# A minibinder against the helical face of Cmr5

The target is bacterial Cmr5, a small protein associated with type III-B CRISPR systems. The site is a mostly helical surface, where hydrophobic side chains lie among polar ones, with loops along the edges.

The target sequence is: MRTISQEMANFAYDVMRELPSKVSRKEFASFIAGLPAMILQNGLGHTLCFLLAKAYNQNAQKYEYDSEKYWPAFEAIVKWLSSRGLLDVENVRNNPLQAIDEIIKKDLSNYLALQEETLRFLEWLKVMSKAGEYTGG

The starting binder, 93 residues long, is: MSLEEKVKAIIEKYKATGKSAEEVKEPIGKEITQVVEERKIPPAGGPQVVFDAMQALKANFTKEETKIISDELQDILLAYLIERLKAIMEGKQ

A model of the two together, with the target as the first chain:
């Protein structure tokens, strides 16, 4: 029998296992450690908008999926929330703006629930991101 | 004036009116967003704008008032920044 915490931990472990090789694990761990504070200060919506804007290479007209920390963080959050049934985003790479559109359309109660769920997931992702840093030391 | 100084000045102006947080939340949000638009702050700059506004709000309002105003500001600003991001991805201005 799996609890929600076990599902969060397993999902976070998979995010780290699948992290693109070009993305520094140390840099990603440091970035993830700071995301909860950004969410608490700026809200989930602004944080996701920031991640997506940073992931988008305007000159190349495409997202940097594999070379920067921003897309993996954005994708992890959206996929987790979707796996919980809290977002209806089936193909985050196809239409990442759909995730943001769905979040800003939520009433206050649902929006705060998404934010709290995200903060709980990021605690597990932070733990999992630092495990590799420990073994790499 | 820096963006931070303009954000602070807007918040101080509305504090000086003596009006309630509910009365000033929308005008504060709209004026700050207008500055962001005029200065062409990119969508990735949203968190810094919110941070600057939060610092100024905490200096001028109670904790409860700050939450009321910041929630409205964040909603107004985010809607604008998302539209800017969509325009960038579509190759528009």
């Amino acid at each position: 029998m799996r609890t929600i915490s076990q599902e969060m931990a397993n999902f976070a472990y998979d995010v780290m296992r699948e992290l693109p090789s070009k993305v520094s694990r140390k840099e990603f761990a440091s970035f993830i450690a700071g995301l909860p504070a950004m969410i608490l200060q700026n809200g989930l919506g602004h944080t996701l908008c920031f991640l997506l804007a940073k992931a988008y290479n305007q000159n190349a007209q495409k997202y940097e999926y594999d070379s920067e920390k921003y897309w993996p963080a954005f994708e992890a959050i959206v996929k987790w929330l979707s796996s919980r049934g809290l977002l209806d985003v089936e193909n985050v790479r196809n239409n990442p703006l759909q995730a943001i559109d769905e979040i800003i359309k939520k009433d206050l109660s649902n929006y705060l629930a998404l934010q709290e769920e995200t903060l709980r997931f990021l605690e597990w992702l932070k733990v999992m991101s630092k495990a590799g840093e420990y073994t790499g030391g | 004036m820096s963006l931070e100084e303009k954000v602070k000045a807007i918040i101080e102006k509305y504090k000086a009116t003596g009006k309630s947080a509910e009365e000033v939340k929308e005008p504060i949000g709209k004026e700050i967003t207008q500055v962001v638009e005029e200065r062409k702050i990119p969508p990735a700059g949203g968190p810094q704008v919110v941070f600057d506004a939060m610092q100024a709000l905490k200096a001028n309002f109670t904790k409860e008032e700050t939450k009321i105003i910041s929630d409205e500001l964040q909603d107004i600003l985010l809607a604008y920044l998302i539209e800017r991001l969509k325009a960038i991805m579509e190759g528009k201005q």

All structures here are predicted, and all verdicts on binding are computed from them rather than measured.

The binder meets the site with helices 3 and 4. On helix 3, A44, P47 and V50 cover target K54, F50, N42 and H46. Helix 4 runs from target H46, past target I104, I100 and L97, to the loop carrying target Y56. Each design is made from, and compared with, the best one so far, called the template. All swaps are in the binder, and target residues are marked as such.

## The middle of the interface

The first design combines P47G, L78T and K86L, and is expected to bind far less avidly than the start. In the template, P47 rests on target F50, L78 sits among target G45, H46, C49 and I104, and K86 pairs with target D101. The variant has no reliable docked structure, and this design alone cannot apportion the blame.

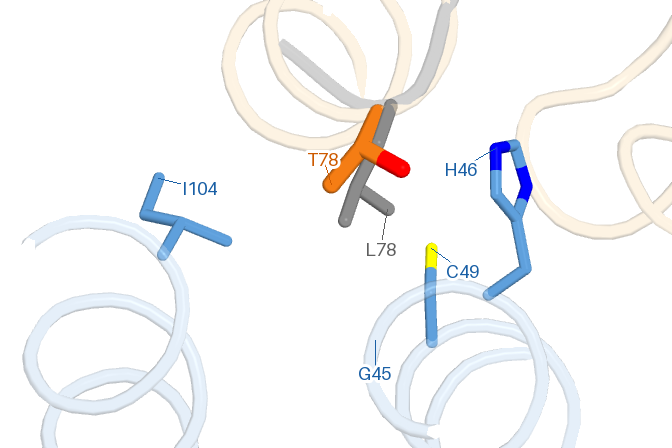
L78T overlaid on the template's pose by target G45, H46, C49 and I104, with the old side chain gray, the new one orange and target residues blue. In every panel, a dashed line is a polar contact in that particular model; the text goes by what most predictions agree on, which may be fewer bonds.

With V50L, predicted binding moves downward. V50, on helix 3, lies against target N42 and H46. The leucine variant cannot be placed with confidence, so it is only an inference that the longer side chain fits this spot poorly.

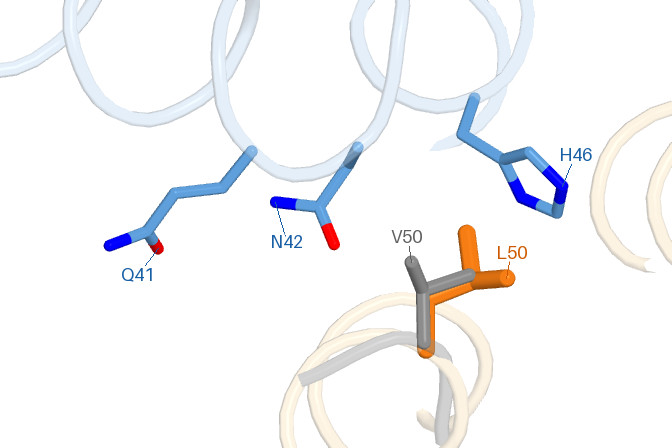
V50L overlaid on the template's pose, with target Q41, N42 and H46.

K86L on its own is computed to reduce affinity sharply. The lysine touches target L97 and forms a salt bridge with target D101, a natural role for a greasy stem with a charged tip. Leucine cannot supply the charge, which is the likely trouble, although the variant's pose is uncertain. This swap could by itself account for the first design's result.

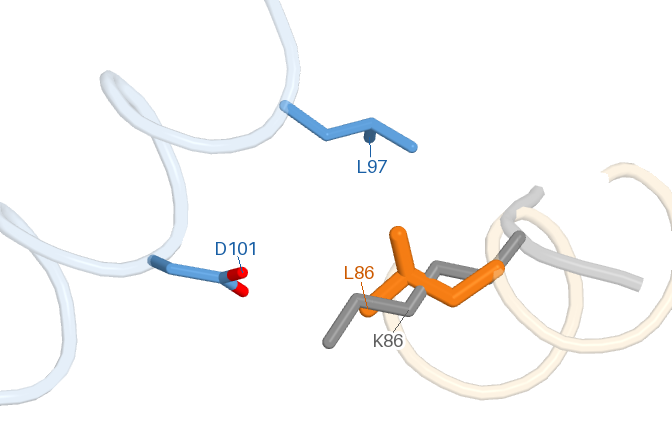
K86L overlaid on the template's pose, with target L97 and D101.

## Along helices 3 and 4

The design with P47H and D71H binds far more strongly in the model and becomes the template. Where proline touches only target F50, H47 also lies against target H46 and N42, hydrogen bonding to the latter. On helix 4, D71 has no lasting partner, whereas H71 hydrogen bonds to the backbone of target K106 and meets target D107, L108 and Y111. Removing an acid near target D107 may also help. Nearby, Q74 gains a hydrogen bond to target Y111, and the hydrophobic contacts of helix 4 shuffle. Neither swap can claim the gain alone.

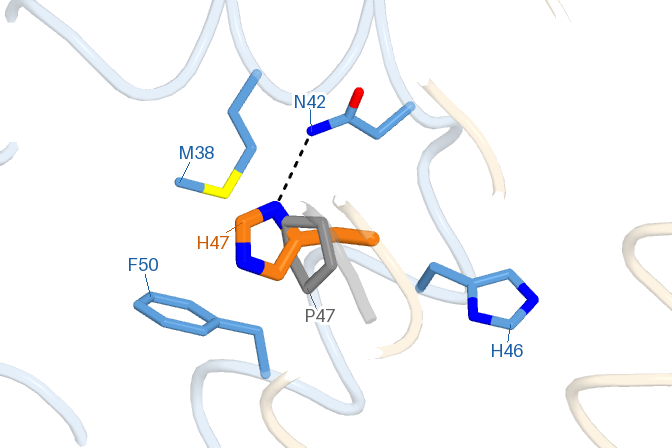
P47H with target M38, N42, H46 and F50.

Against this template, H71D, Q74R and M89L are predicted to leave a much poorer binder. Aspartate gives up the histidine's hold around target K106. R74 trades the hydrogen bond to target Y111 for bonds to the backbone of target Q41 and N42, while H47 loses its bond to target N42. L89 keeps methionine's packing partners but lacks its backbone hydrogen bond to target Y56. Any of these changes may contribute.

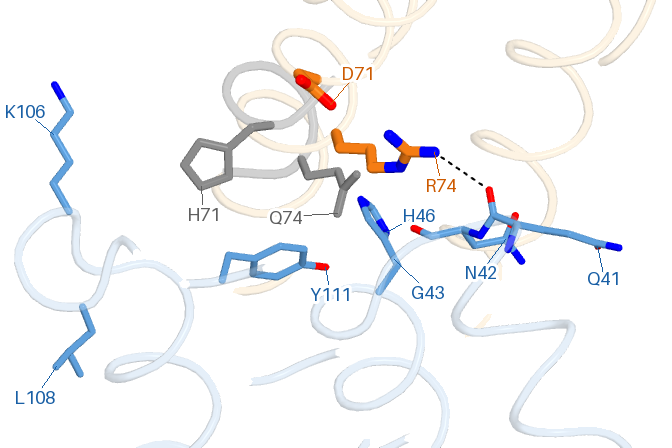
Q74R and H71D with target Q41, N42, H46, K106, L108 and Y111.

The binder with I82R is expected to bind far less avidly. I82 nestles against target L97 and I100, an aliphatic patch that would offer little compensation for burying a charge. That is the probable cause, though no dependable complex emerges to show it.

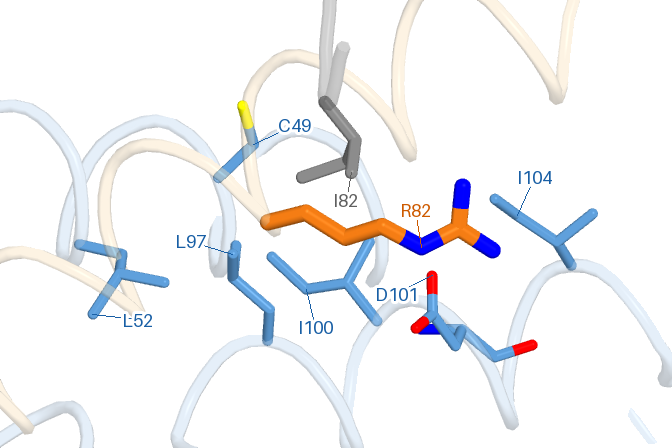
I82R overlaid on the template's pose, with target C49, L52, L97, I100, D101 and I104.

After A44E, modelled binding moves neither up nor down to speak of, and the template keeps its alanine. Either side chain touches target K54 from helix 3. One might expect glutamate to form a salt bridge with that lysine, but none appears.

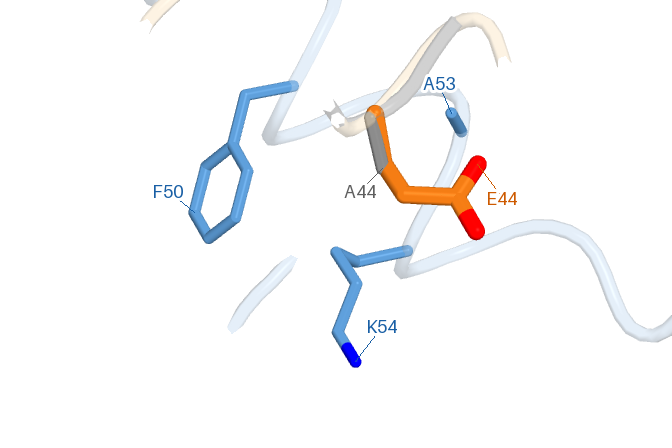
A44E with target F50, A53 and K54.

L78K is a strongly affinity-reducing swap in the prediction. L78 lies at the heart of the interface, surrounded by target G45, H46, C49, I100 and I104. The lysine variant finds no convincing binding mode, presumably because its amine would have to shed water in a largely nonpolar hollow.

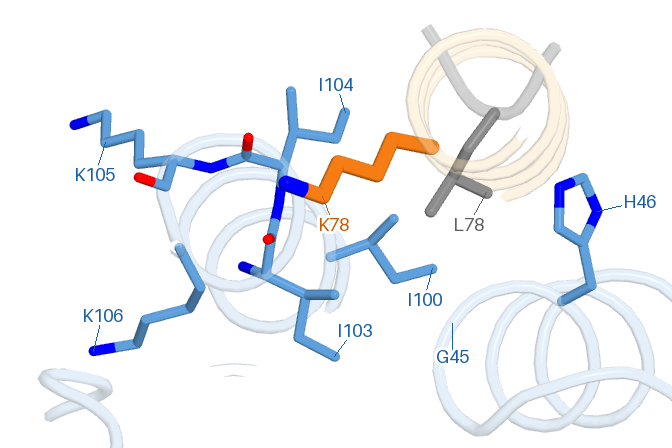
L78K overlaid on the template's pose, with target G45, H46, I100, I103 and I104.

The F51L design is computed to bind far more weakly. Both phenylalanine and leucine reach from helix 3 to target Q41, so the contacts do not explain the drop. The ring may cover that surface better, or help support the binder's own fold.

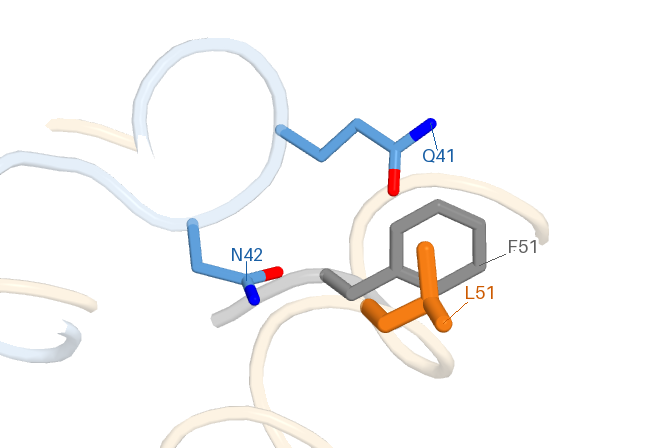
F51L with target Q41 and N42.

Together, H47P, F51G and I82R are predicted to make a much poorer binder. They remove the histidine that bonds to target N42, the ring on target Q41 and the isoleucine against target L97 and I100, and the pose becomes uncertain. Since I82R is very damaging alone, we learn little about the other two swaps.

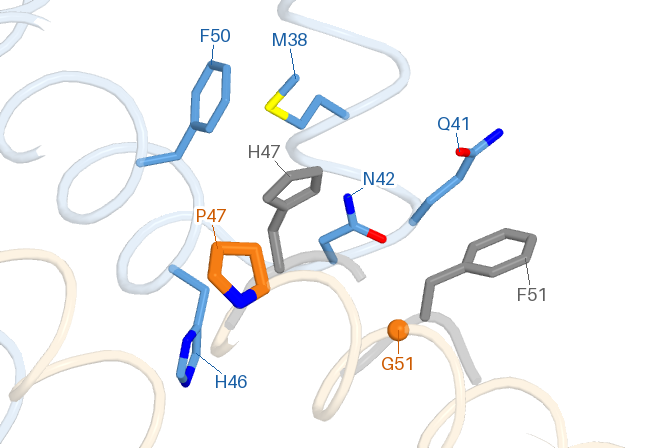
H47P and F51G overlaid on the template's pose, with target M38, Q41, N42, H46 and F50.

## Around target H46 and Q41

With Q74N, the model says the binder should bind far less avidly. Asparagine keeps the packing and the backbone hydrogen bond to target H46, but the bond to target Y111 disappears, and H71 loses touch with target D107 and Y111. The same amide, on a stem one carbon shorter, apparently cannot reach the tyrosine.

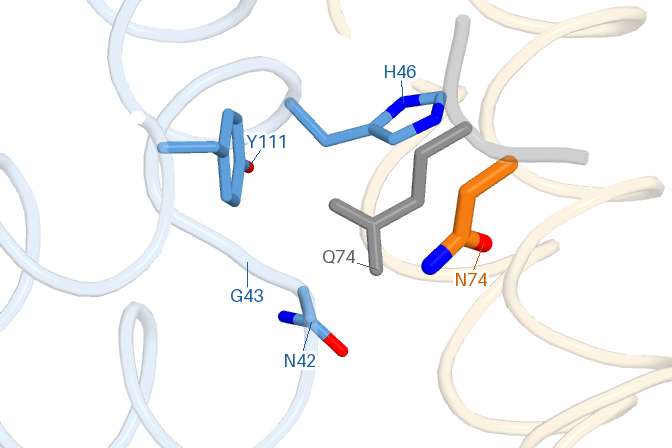
Q74N with target N42, G43, H46 and Y111.

V50I moves computed binding downward. Isoleucine meets target N42 and H46 just as valine does, but neighbouring H47 loses its hydrogen bond to target N42. Taken with V50L, this suggests there is little room here for even one more carbon.

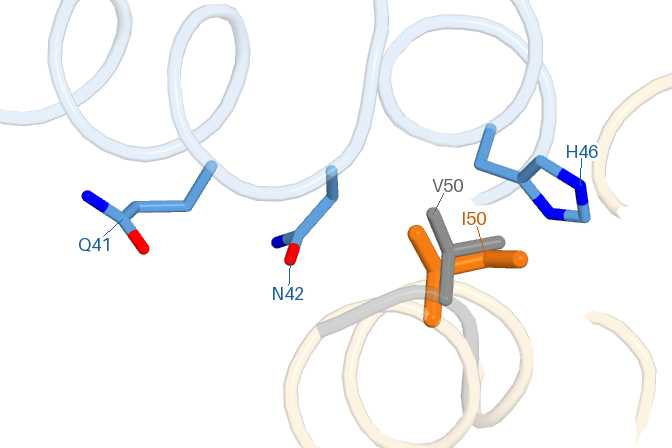
V50I with target Q41, N42 and H46.

Pairing F51V with L78Q greatly reduces predicted affinity. The side chain facing target Q41 shrinks, and the leucine enclosed by target C49, I100, I104 and their neighbours turns polar. No trustworthy pose results. Both positions have been sensitive to single swaps, so either or both could be responsible.

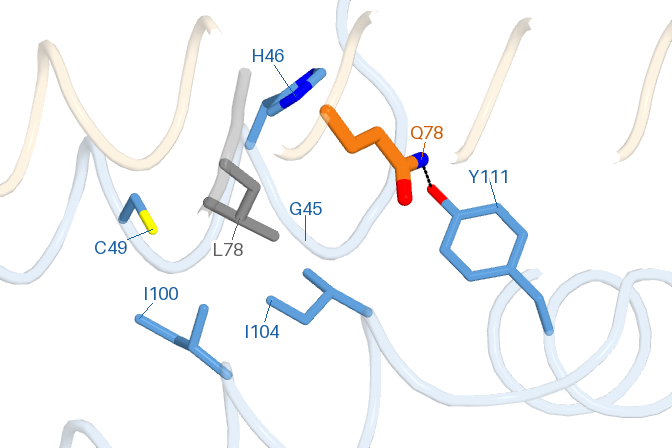
L78Q with target G45, H46, C49, I100, I104 and Y111.

The L77T design is modelled as binding more strongly, and it becomes the template. L77, on helix 4, simply leans on target H46, whereas threonine hydrogen bonds to it. A histidine ring has polar nitrogens as well as a flat face, and a small hydroxyl-bearing side chain seems the better partner from this position.

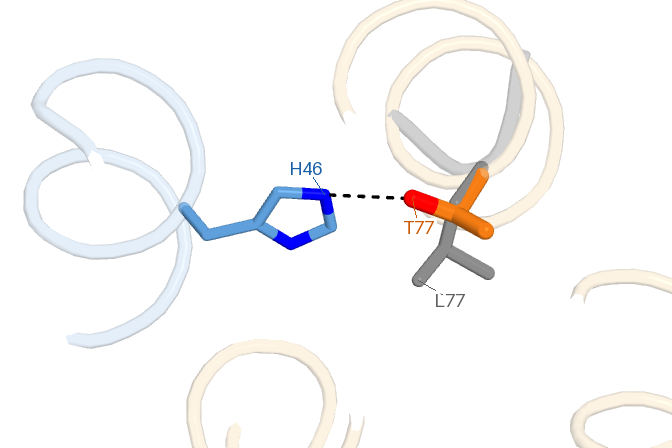
L77T with target H46.

F51Y with I82K is predicted to leave a far poorer binder. Tyrosine adds a hydroxyl to the ring beside target Q41, and lysine replaces an isoleucine that now touches target C49, L97 and I100. The complex is too uncertain to give new contacts. By analogy with I82R the lysine is suspect, but the tyrosine is not tested separately.

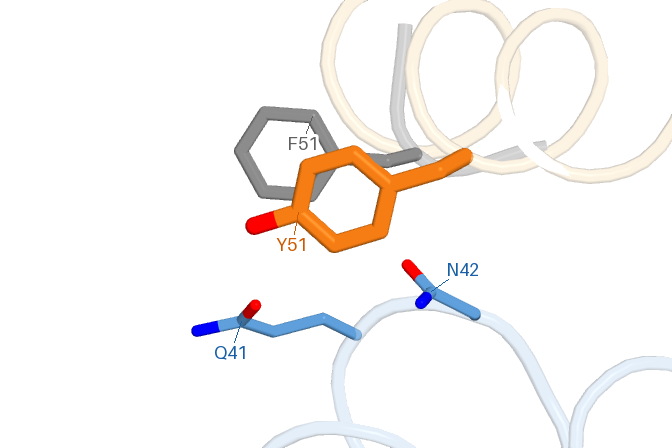
F51Y overlaid on the template's pose, with target Q41 and N42.

## The edges near target I104 and K54

The binder with D75R is expected to bind more avidly, and the swap is carried forward. D75, on helix 4, only grazes target I103, I104 and K106. Arginine lies against target I104 and hydrogen bonds to its backbone. Unlike aspartate, it can donate to a backbone carbonyl, which plausibly outweighs the lost contact between M89 and target L97.

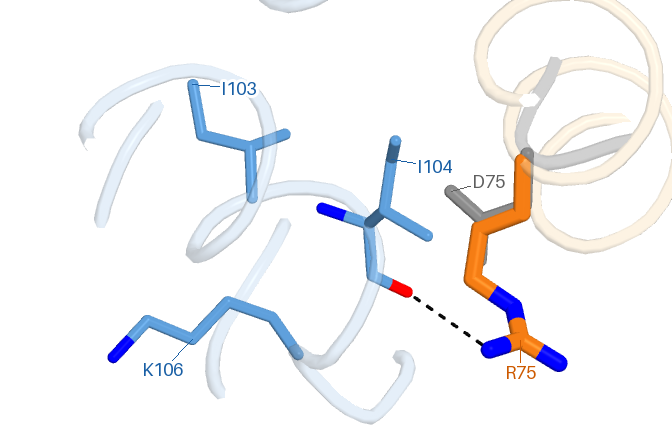
D75R with target I103, I104 and K106.

With A44E, H47P and K67L, predicted binding moves upward, and all three enter the template. E44 touches target F50 as well as target K54. H47 already lacks its hydrogen bond to target N42 in the outgoing template, and proline keeps its packing partners while adding target M38. Position 67, on helix 4, only brushes the target with either side chain. Meanwhile R75 gains a bond to the backbone of target K106, M89 regains target L97, and Q74 rests against target Y111 instead of hydrogen bonding to it. The credit cannot be divided, but histidine at 47 is evidently dispensable in this setting.

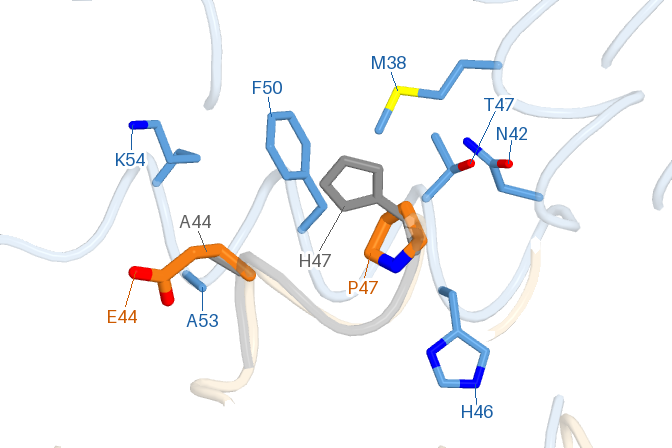
H47P and A44E with target M38, N42, H46, F50 and K54.

The design with E44R, Q74N and A79L binds far more weakly in the prediction. R44 brings a positive charge close to target K54, and N74 loses contact with target Y111. L79 packs against target I104, which alanine hardly reaches, but R75 loses its bond to that residue's backbone, and P47 loses target M38 and H46. Q74N is costly alone in an earlier template and probably contributes here, while the charge repulsion may add to the loss.

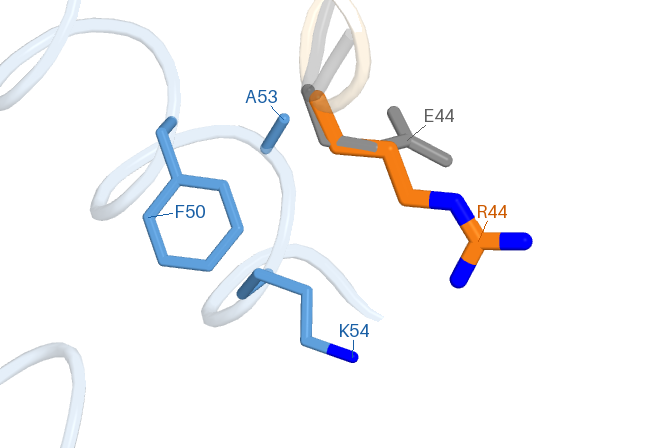
E44R with target F50, A53 and K54.

## The interface as a whole

The best design overall carries A44E, K67L, D71H, D75R and L77T, with proline at 47 as in the start. It is predicted to bind far more strongly than the starting binder, and its interface is modelled with confidence.

Its sequence is: MSLEEKVKAIIEKYKATGKSAEEVKEPIGKEITQVVEERKIPPEGGPQVVFDAMQALKANFTKEETLIISHELQRITLAYLIERLKAIMEGKQ

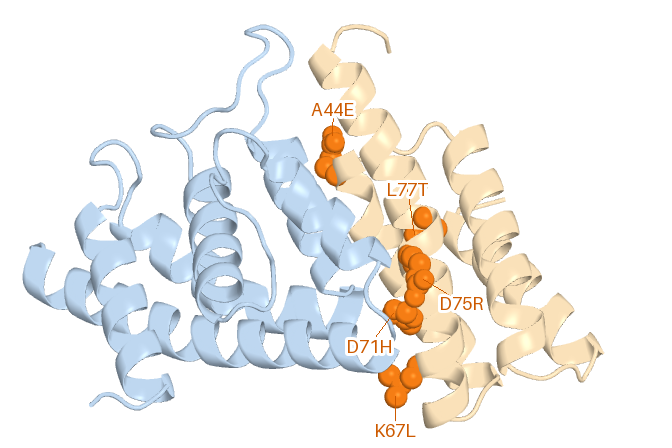
The final complex, with the target pale blue, the binder pale orange and side chains that differ from the start as orange spheres.

The predictions favor a binder whose helix 4 lays an aliphatic stripe across the target: L78 among target G45, H46, C49, I100 and I104, and I82 on target L97 and I100. Beside them, K86 supplies a positive partner for target D101. L85, I88 and M89 extend the stripe toward target Y56, though none is tested alone.

Earlier along that helix, the predictions favor polar side chains of suitable reach: threonine at 77 for target H46, glutamine at 74 for target Y111, and arginine at 75 for the backbone of target I104 and K106. Histidine at 71 also engages that backbone, although its support comes only from combined swaps. On helix 3, they favor a compact valine at 50 and phenylalanine at 51. Position 44 accepts alanine or glutamate, and both proline and histidine appear at 47 in improved designs.

What the predictions disfavor is a positive charge at 78 or 82, replacing the charge at 86 with leucine, a shorter amide at 74, extra bulk at 50, loss of the ring at 51 and, more tentatively, a positive side chain at 44 facing target K54.